User: The target is a VOC family protein from Pseudomonadota, and the binder is a 69-residue minibinder.

Target: MIGYTTVGTNDLQRAMAFYDALFGSVGITRLLELPQIAAWGVNWSKPIFGVAKPYDGSRATPGNGVMIALGQRTRAKVRTLHAKALELGGSDEGMPGVRGADGSQAFYAAYVRDLDGNKLCFYCVGPGGDD

Starting binder: QEVFDVKLDKQAAKEDPRRIAELLASMLYEILKGKKELPTLRIEGGTEETRRIIKELMEDFLSRRLSEN

Co-folded model of the target and the binder:
């Protein structure tokens, strides 16, 4: 359903450095770089995550109530992304852990904010044991 | 004058060029709205045929959308 999303930035070069390092830690590379927007994804057949300067030149804001959840195949990748985001200067919004019941459909998630205050969730669905 | 870089992953040869072109056109539309010229598109990766198809489709989409303002 979702083709792509964008979150805002006030410093595109800084945001690109953050997201290159963050997504690079789990093997995801930048797919697009333009003067106003950069984007990452597994490939062009999957949803794409972008960061953009607002087109009207106004300041970007994180958007109250906005969060982008990025699915991962393993709990290890969720932990890697959370730790890497904090290393890169992001903020902790929720340590990696199961939310709700553990089991075959467990929701394992971690939450951060990037350098522009945009909220992200990294999650994995499944029983774990891929550590 | 402006050069926009697009990187195609290894899976791009297996993907529908129209889907890629439509996503790119959507992302670019707000940036290009009001400009007099289309940027030069430099597409890296994929096959030569796939790059050519995406470039042609995206330029066509952008030209139509910009003229529709």

Where do they meet?

Expert: The site centers on the target strand from Leu31 to Leu34, with Pro35, Tyr4, Tyr55 and the Trp44 loop around it. The binder contributes its first strand, first helix and adjoining loops. All structures and binding outcomes here are computed, not measured. Each round edits the best design so far, the baseline.

User: Would Asp5Glu disrupt binding?

Expert: Asp5 shares a backbone hydrogen bond with target Glu33. Predicted binding looks undisturbed, and the baseline stays. Glutamate keeps that bond, which probably matters more than its nearness to Glu33's like charge.

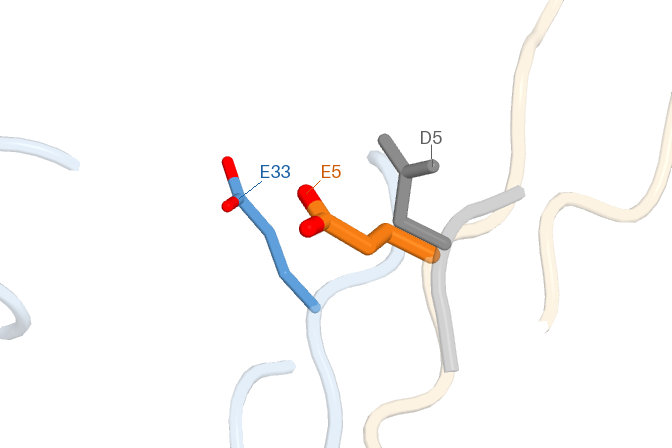
Asp5Glu beside target Glu33, with the old side chain gray, the new one orange and target residues blue. Only one of the repeated predictions is pictured each time, with dashes for its possible hydrogen bonds; the description keeps to bonds found in a majority of the models.

User: Can you tell me how binding shifts, if at all, with Phe4Ile?

Expert: Phe4 rests on target Leu34 and Pro35. Predicted binding shifts upward, making this the baseline. Ile4 keeps only Pro35, while binder Val6 moves onto Leu34. Binder Lys7 switches its backbone bond from target Leu31 to Glu33 and leaves target Arg30, so better charge pairing may explain the gain.

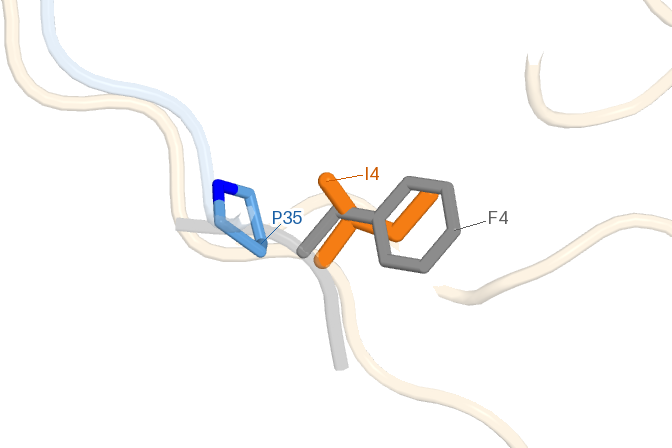
Phe4Ile beside target Pro35, with the old binder overlaid on the new pose.

User: How would binding shift with Asp9Glu/Leu24Phe/Ile31Ser?

Expert: Asp9 hydrogen-bonds to target Leu31 and Trp44, Leu24 lies against target Leu32 and Leu34, and Ile31 grazes target Gln36 and Tyr55. Binding is predicted to weaken greatly, with no reliable pose. Phenylalanine may crowd the strand, but no edit can be blamed alone.

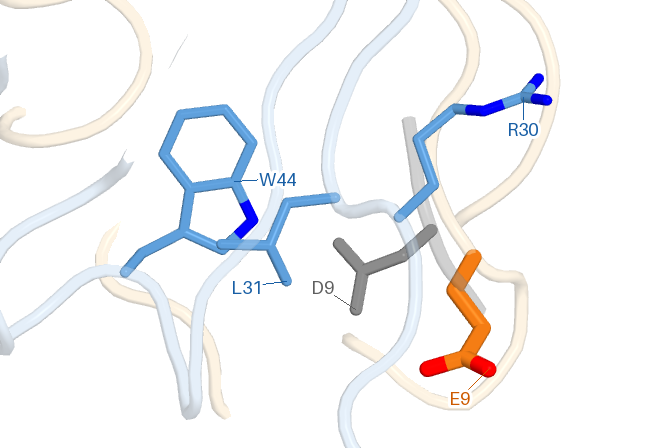
Asp9Glu overlaid on the earlier pose, near target Arg30, Leu31 and Trp44.

User: Would Glu44Lys disrupt binding?

Expert: Glu44, on the binder's second strand, has no lasting target contact. Modelled binding looks undisturbed, and the baseline stays. Lysine makes no steady contact either, probably why the charge reversal is tolerated.

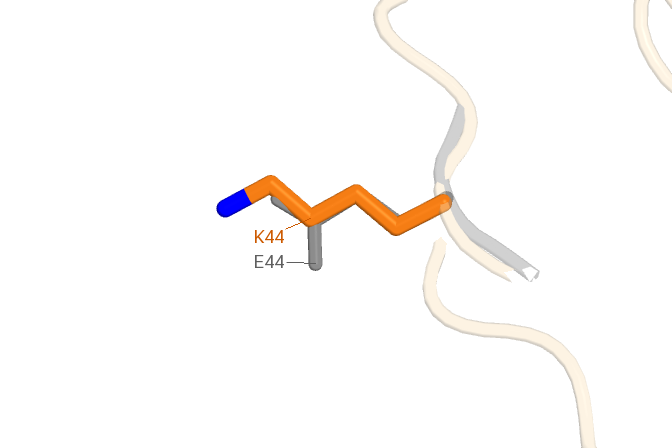
Glu44Lys, with no target residue close enough to draw.

User: Does binding shift with Ile4Leu/Lys7Gly/Leu8Lys?

Expert: Along the binder's strand, Ile4 touches target Pro35, Lys7 forms a backbone bond and salt bridge with target Glu33, and Leu8 meets target Trp44. Predicted binding shifts downward. The pose is uncertain, but glycine cannot form that bridge and may loosen the strand, while lysine puts charge into a nonpolar contact.

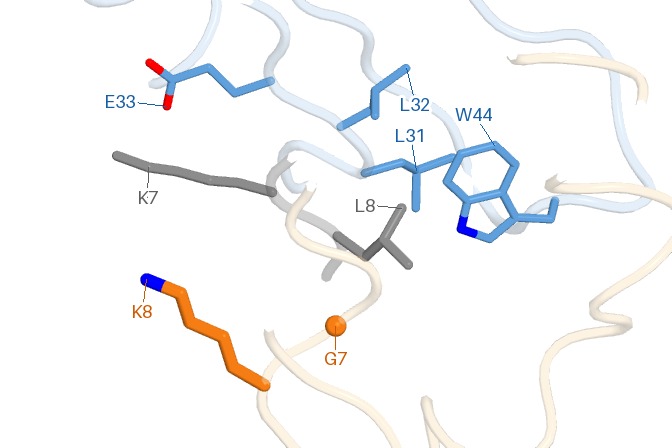
Lys7Gly/Leu8Lys overlaid on the earlier pose, near target Leu31, Leu32, Glu33 and Trp44.

User: What if the binder took on Leu8Tyr/Glu15Leu/Ile20Lys?

Expert: The original residues all touch target Trp44, from strand, loop and helix respectively. Binding is expected to weaken sharply. No dependable pose emerges, and the edits may jointly spoil the fit around that ring.

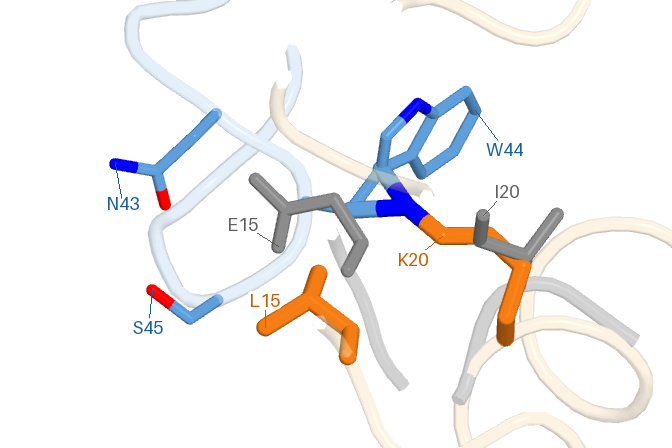
Glu15Leu/Ile20Lys near target Asn43, Trp44 and Ser45.

User: Would Glu30Val disrupt binding?

Expert: Glu30, on the binder's helix, only brushes target Tyr55. Predicted binding holds steady, so the edit isn't kept. Valine settles against Tyr55, and binder Leu24 reaches target Trp44, but these contacts apparently add little.

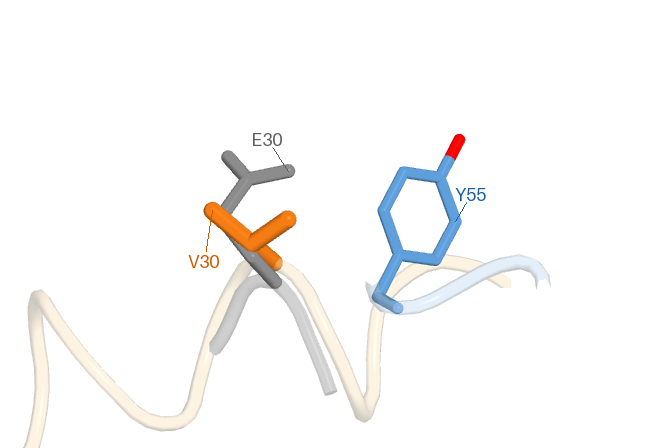
Glu30Val beside target Tyr55.

User: How does binding shift, if at all, with Leu28His?

Expert: Leu28 extends from the helix onto target Leu34. Predicted binding shifts far downward, leaving the pose unresolved. A rigid, polar ring probably suits this hydrophobic patch poorly.

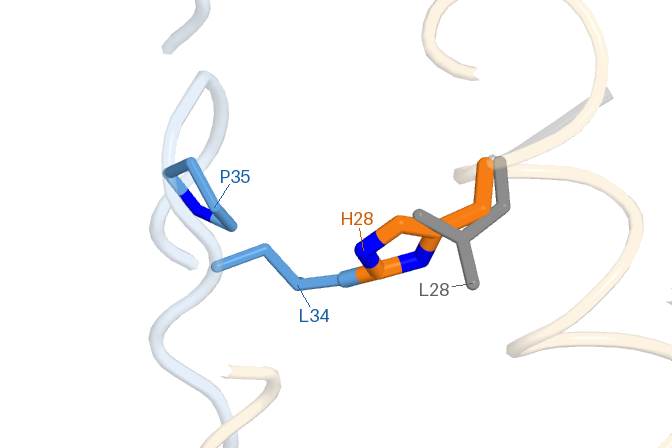
Leu28His near target Leu34 and Pro35.

User: How would binding respond to Glu15Val/Arg19Trp/Leu24Val?

Expert: Glu15 touches target Trp44, Arg19 skims target Gly3, Trp44 and Ser45, and Leu24 meets target Leu32 and Leu34. Modelled binding weakens greatly, without a trustworthy pose. Added bulk at 19 or shorter reach at 24 could contribute, though the effects can't be separated.

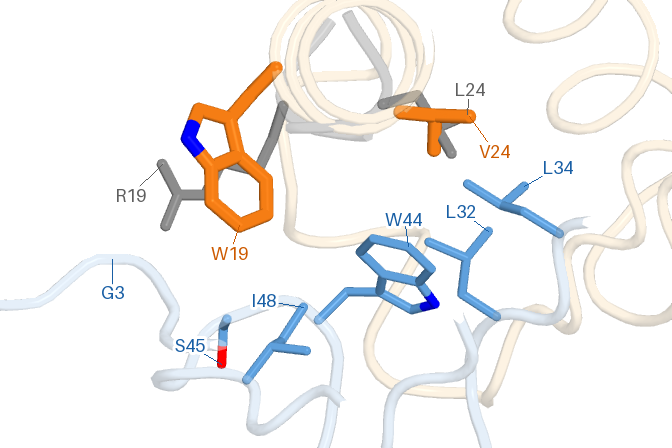
Arg19Trp/Leu24Val near target Gly3, Leu32, Leu34, Trp44, Ser45 and Ile48.

User: Would Leu8Glu disrupt binding?

Expert: Leu8 lies against target Trp44. Yes, binding is predicted to suffer severely. The pose is unclear, but burying a carboxylate against that ring would likely cost both hydration and hydrophobic packing.

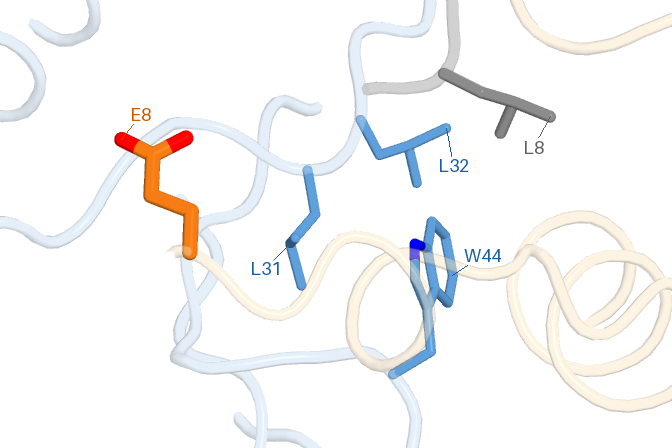
Leu8Glu overlaid on the earlier pose, near target Leu31, Leu32 and Trp44.

User: Can you tell me whether binding shifts with Ile20Ser?

Expert: Ile20 meets target Trp44 from the helix. Computed binding drops steeply, and the binder has no clear placement. Small, polar serine probably cannot cover the ring as isoleucine does.

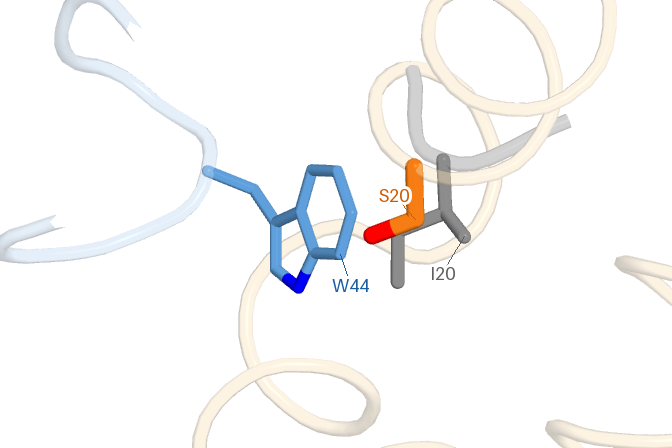
Ile20Ser beside target Trp44.

User: How would binding shift with Lys7Ser/Leu24Asn/Glu30Arg?

Expert: Lys7 pairs with target Glu33, Leu24 contacts target Leu32 and Leu34, and Glu30 grazes target Tyr55. Binding is predicted to weaken greatly, with no settled pose. Losing the salt bridge and placing an amide among leucines are plausible causes, neither isolated here.

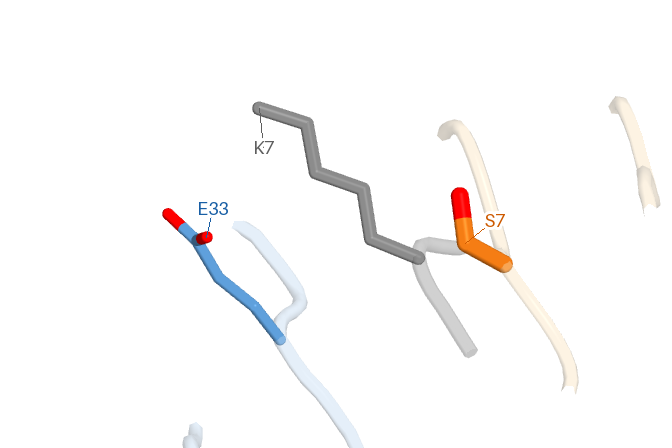
Lys7Ser beside target Glu33.

User: Would Leu8Ile disrupt binding?

Expert: Leu8 sits on target Trp44. No, it greatly enhances predicted binding, and joins Ile4 in the baseline. Ile8 keeps that contact, binder Leu24 also reaches Trp44, and binder Met27 gains target Leu34, although binder Ser26 and Lys33 release target Tyr4 and Tyr55. Beta-branched isoleucine favors strands and may seat the hydrophobic cluster better.

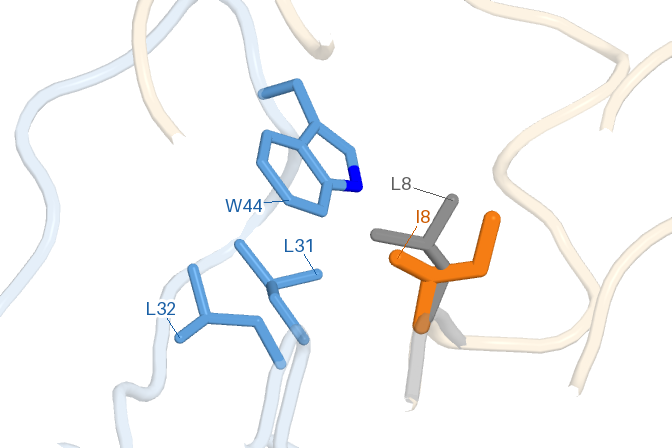
Leu8Ile near target Leu31, Leu32 and Trp44.

User: How does binding shift, if at all, with Ile4Phe on this baseline?

Expert: Ile4 touches target Pro35. Predicted binding shifts downward. Phenylalanine keeps Pro35, and binder Ser26 regains target Tyr4, but binder Met27 loses target Ile37. With these neighbors, the ring may nudge the helix into a poorer fit.

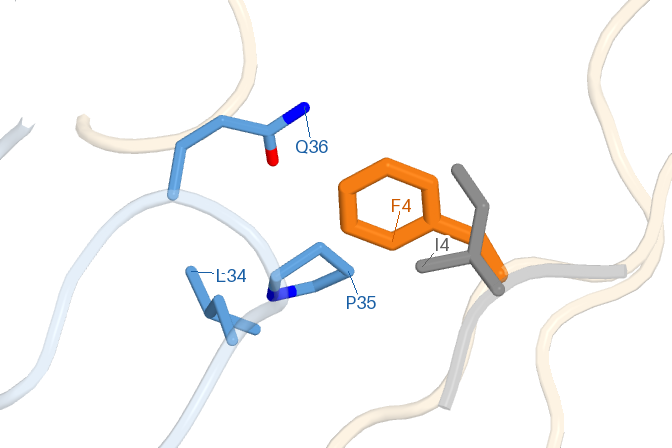
Ile4Phe near target Leu34, Pro35 and Gln36.

User: What if the binder took on Asp5Pro/Asp9Asn/Leu28Ala?

Expert: Asp5 skims target Glu33 through Pro35, Asp9 bonds to target Leu31 and Trp44, and Leu28 rests on target Leu34. Binding is not expected to shift, and the baseline stays. Pro5 meets target Pro35 and Asn9 preserves the hydrogen bonds, while Ala28 only brushes Leu34, which binder Leu24 and Met27 also leave. Gains and losses may cancel.

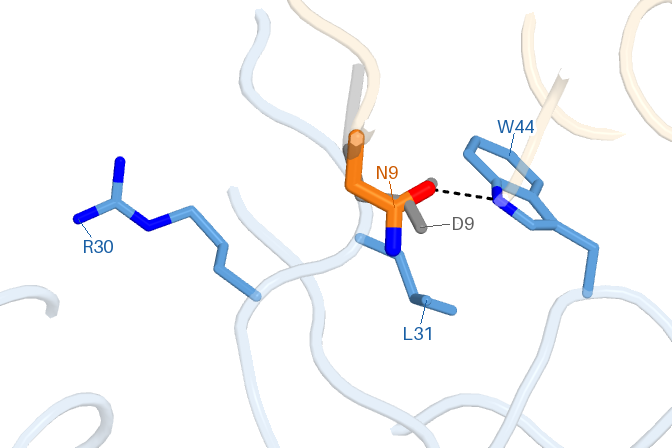
Asp9Asn near target Arg30, Leu31 and Trp44.

User: Would Asp9Asn/Ile20Val/Leu62Val disrupt binding?

Expert: Asp9 bonds to target Leu31 and Trp44, Ile20 touches that same tryptophan, and Leu62, on the second helix, has no steady target contact. Yes, predicted binding weakens. The edited positions keep their contacts, but despite new loop contacts, binder Leu23, Leu24 and Met27 lose target Tyr4, Trp44 and Leu34 respectively. Either smaller valine might alter how the first helix sits.

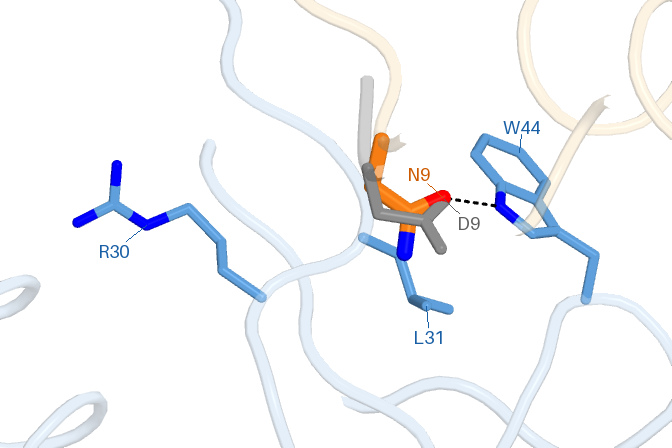
Asp9Asn beside target Arg30, Leu31 and Trp44.

User: Does binding shift with Asp5Tyr?

Expert: Asp5 lightly touches target Glu33, Leu34 and Pro35. Modelled binding shifts downward. Tyrosine engages them no more closely. Binder Leu24 loses target Leu34 while contacts with target Tyr4 and Tyr55 return, so the contacts offer no clear explanation.

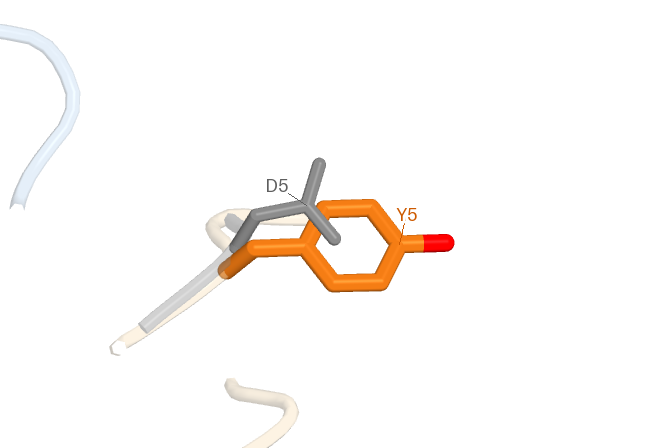
Asp5Tyr, with no target residue close enough to draw.

User: How would binding shift with Ile4Phe/Asp5Pro/Leu28Ala?

Expert: Ile4 contacts target Pro35, Asp5 grazes target Glu33 through Pro35, and Leu28 meets target Leu34. Binding is predicted to strengthen, making this the baseline. Phe4 covers Leu34 and Pro35, Pro5 rests on Pro35, and Ala28 just brushes Leu34. Binder Ile31 gains target Leu34 and Ile37 as binder Leu24 and Met27 leave Leu34. Since Ile4Phe alone fares worse, context seems decisive: alanine may make room for the ring while proline positions it.

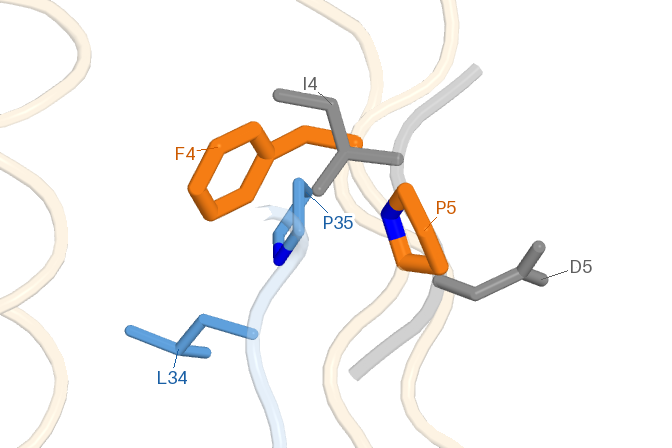
Ile4Phe/Asp5Pro near target Leu34 and Pro35.

User: Which design comes out best?

Expert: That one, with predicted binding far above the start. It differs by Asp5Pro/Leu8Ile/Leu28Ala, since position 4 is phenylalanine again.

Final binder: QEVFPVKIDKQAAKEDPRRIAELLASMAYEILKGKKELPTLRIEGGTEETRRIIKELMEDFLSRRLSEN

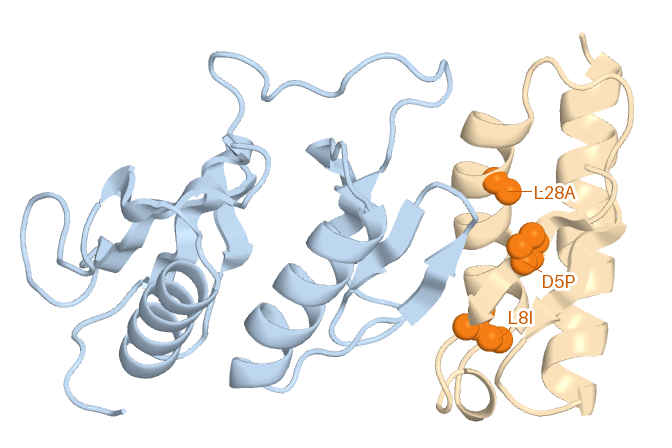
The final complex, with the target pale blue, the binder pale orange and side chains that differ from the start as orange spheres.

User: What does this target want from a binder?

Expert: The predictions favor aliphatic side chains around target Trp44, especially isoleucine at binder positions 8 and 20. In the best design, binder Leu23, Leu24, Met27 and Ile31 extend that hydrophobic surface across target Tyr4, Leu32, Leu34 and Ile37. Binder Lys7 and Asp9 pair with the target strand's backbone, Lys7 adding a salt bridge to target Glu33. Near target Leu34 and Pro35, binder Phe4 is favored alongside Pro5 and Ala28, and Ile4 alongside Asp5 and Leu28.

Binder positions 30 and 44 look tolerant of the single edits tried. The predictions argue against charge at 8, a small polar residue at 20, histidine at 28 and tyrosine at 5. Replacing binder Leu24 also looks risky, though that evidence comes only from combined edits.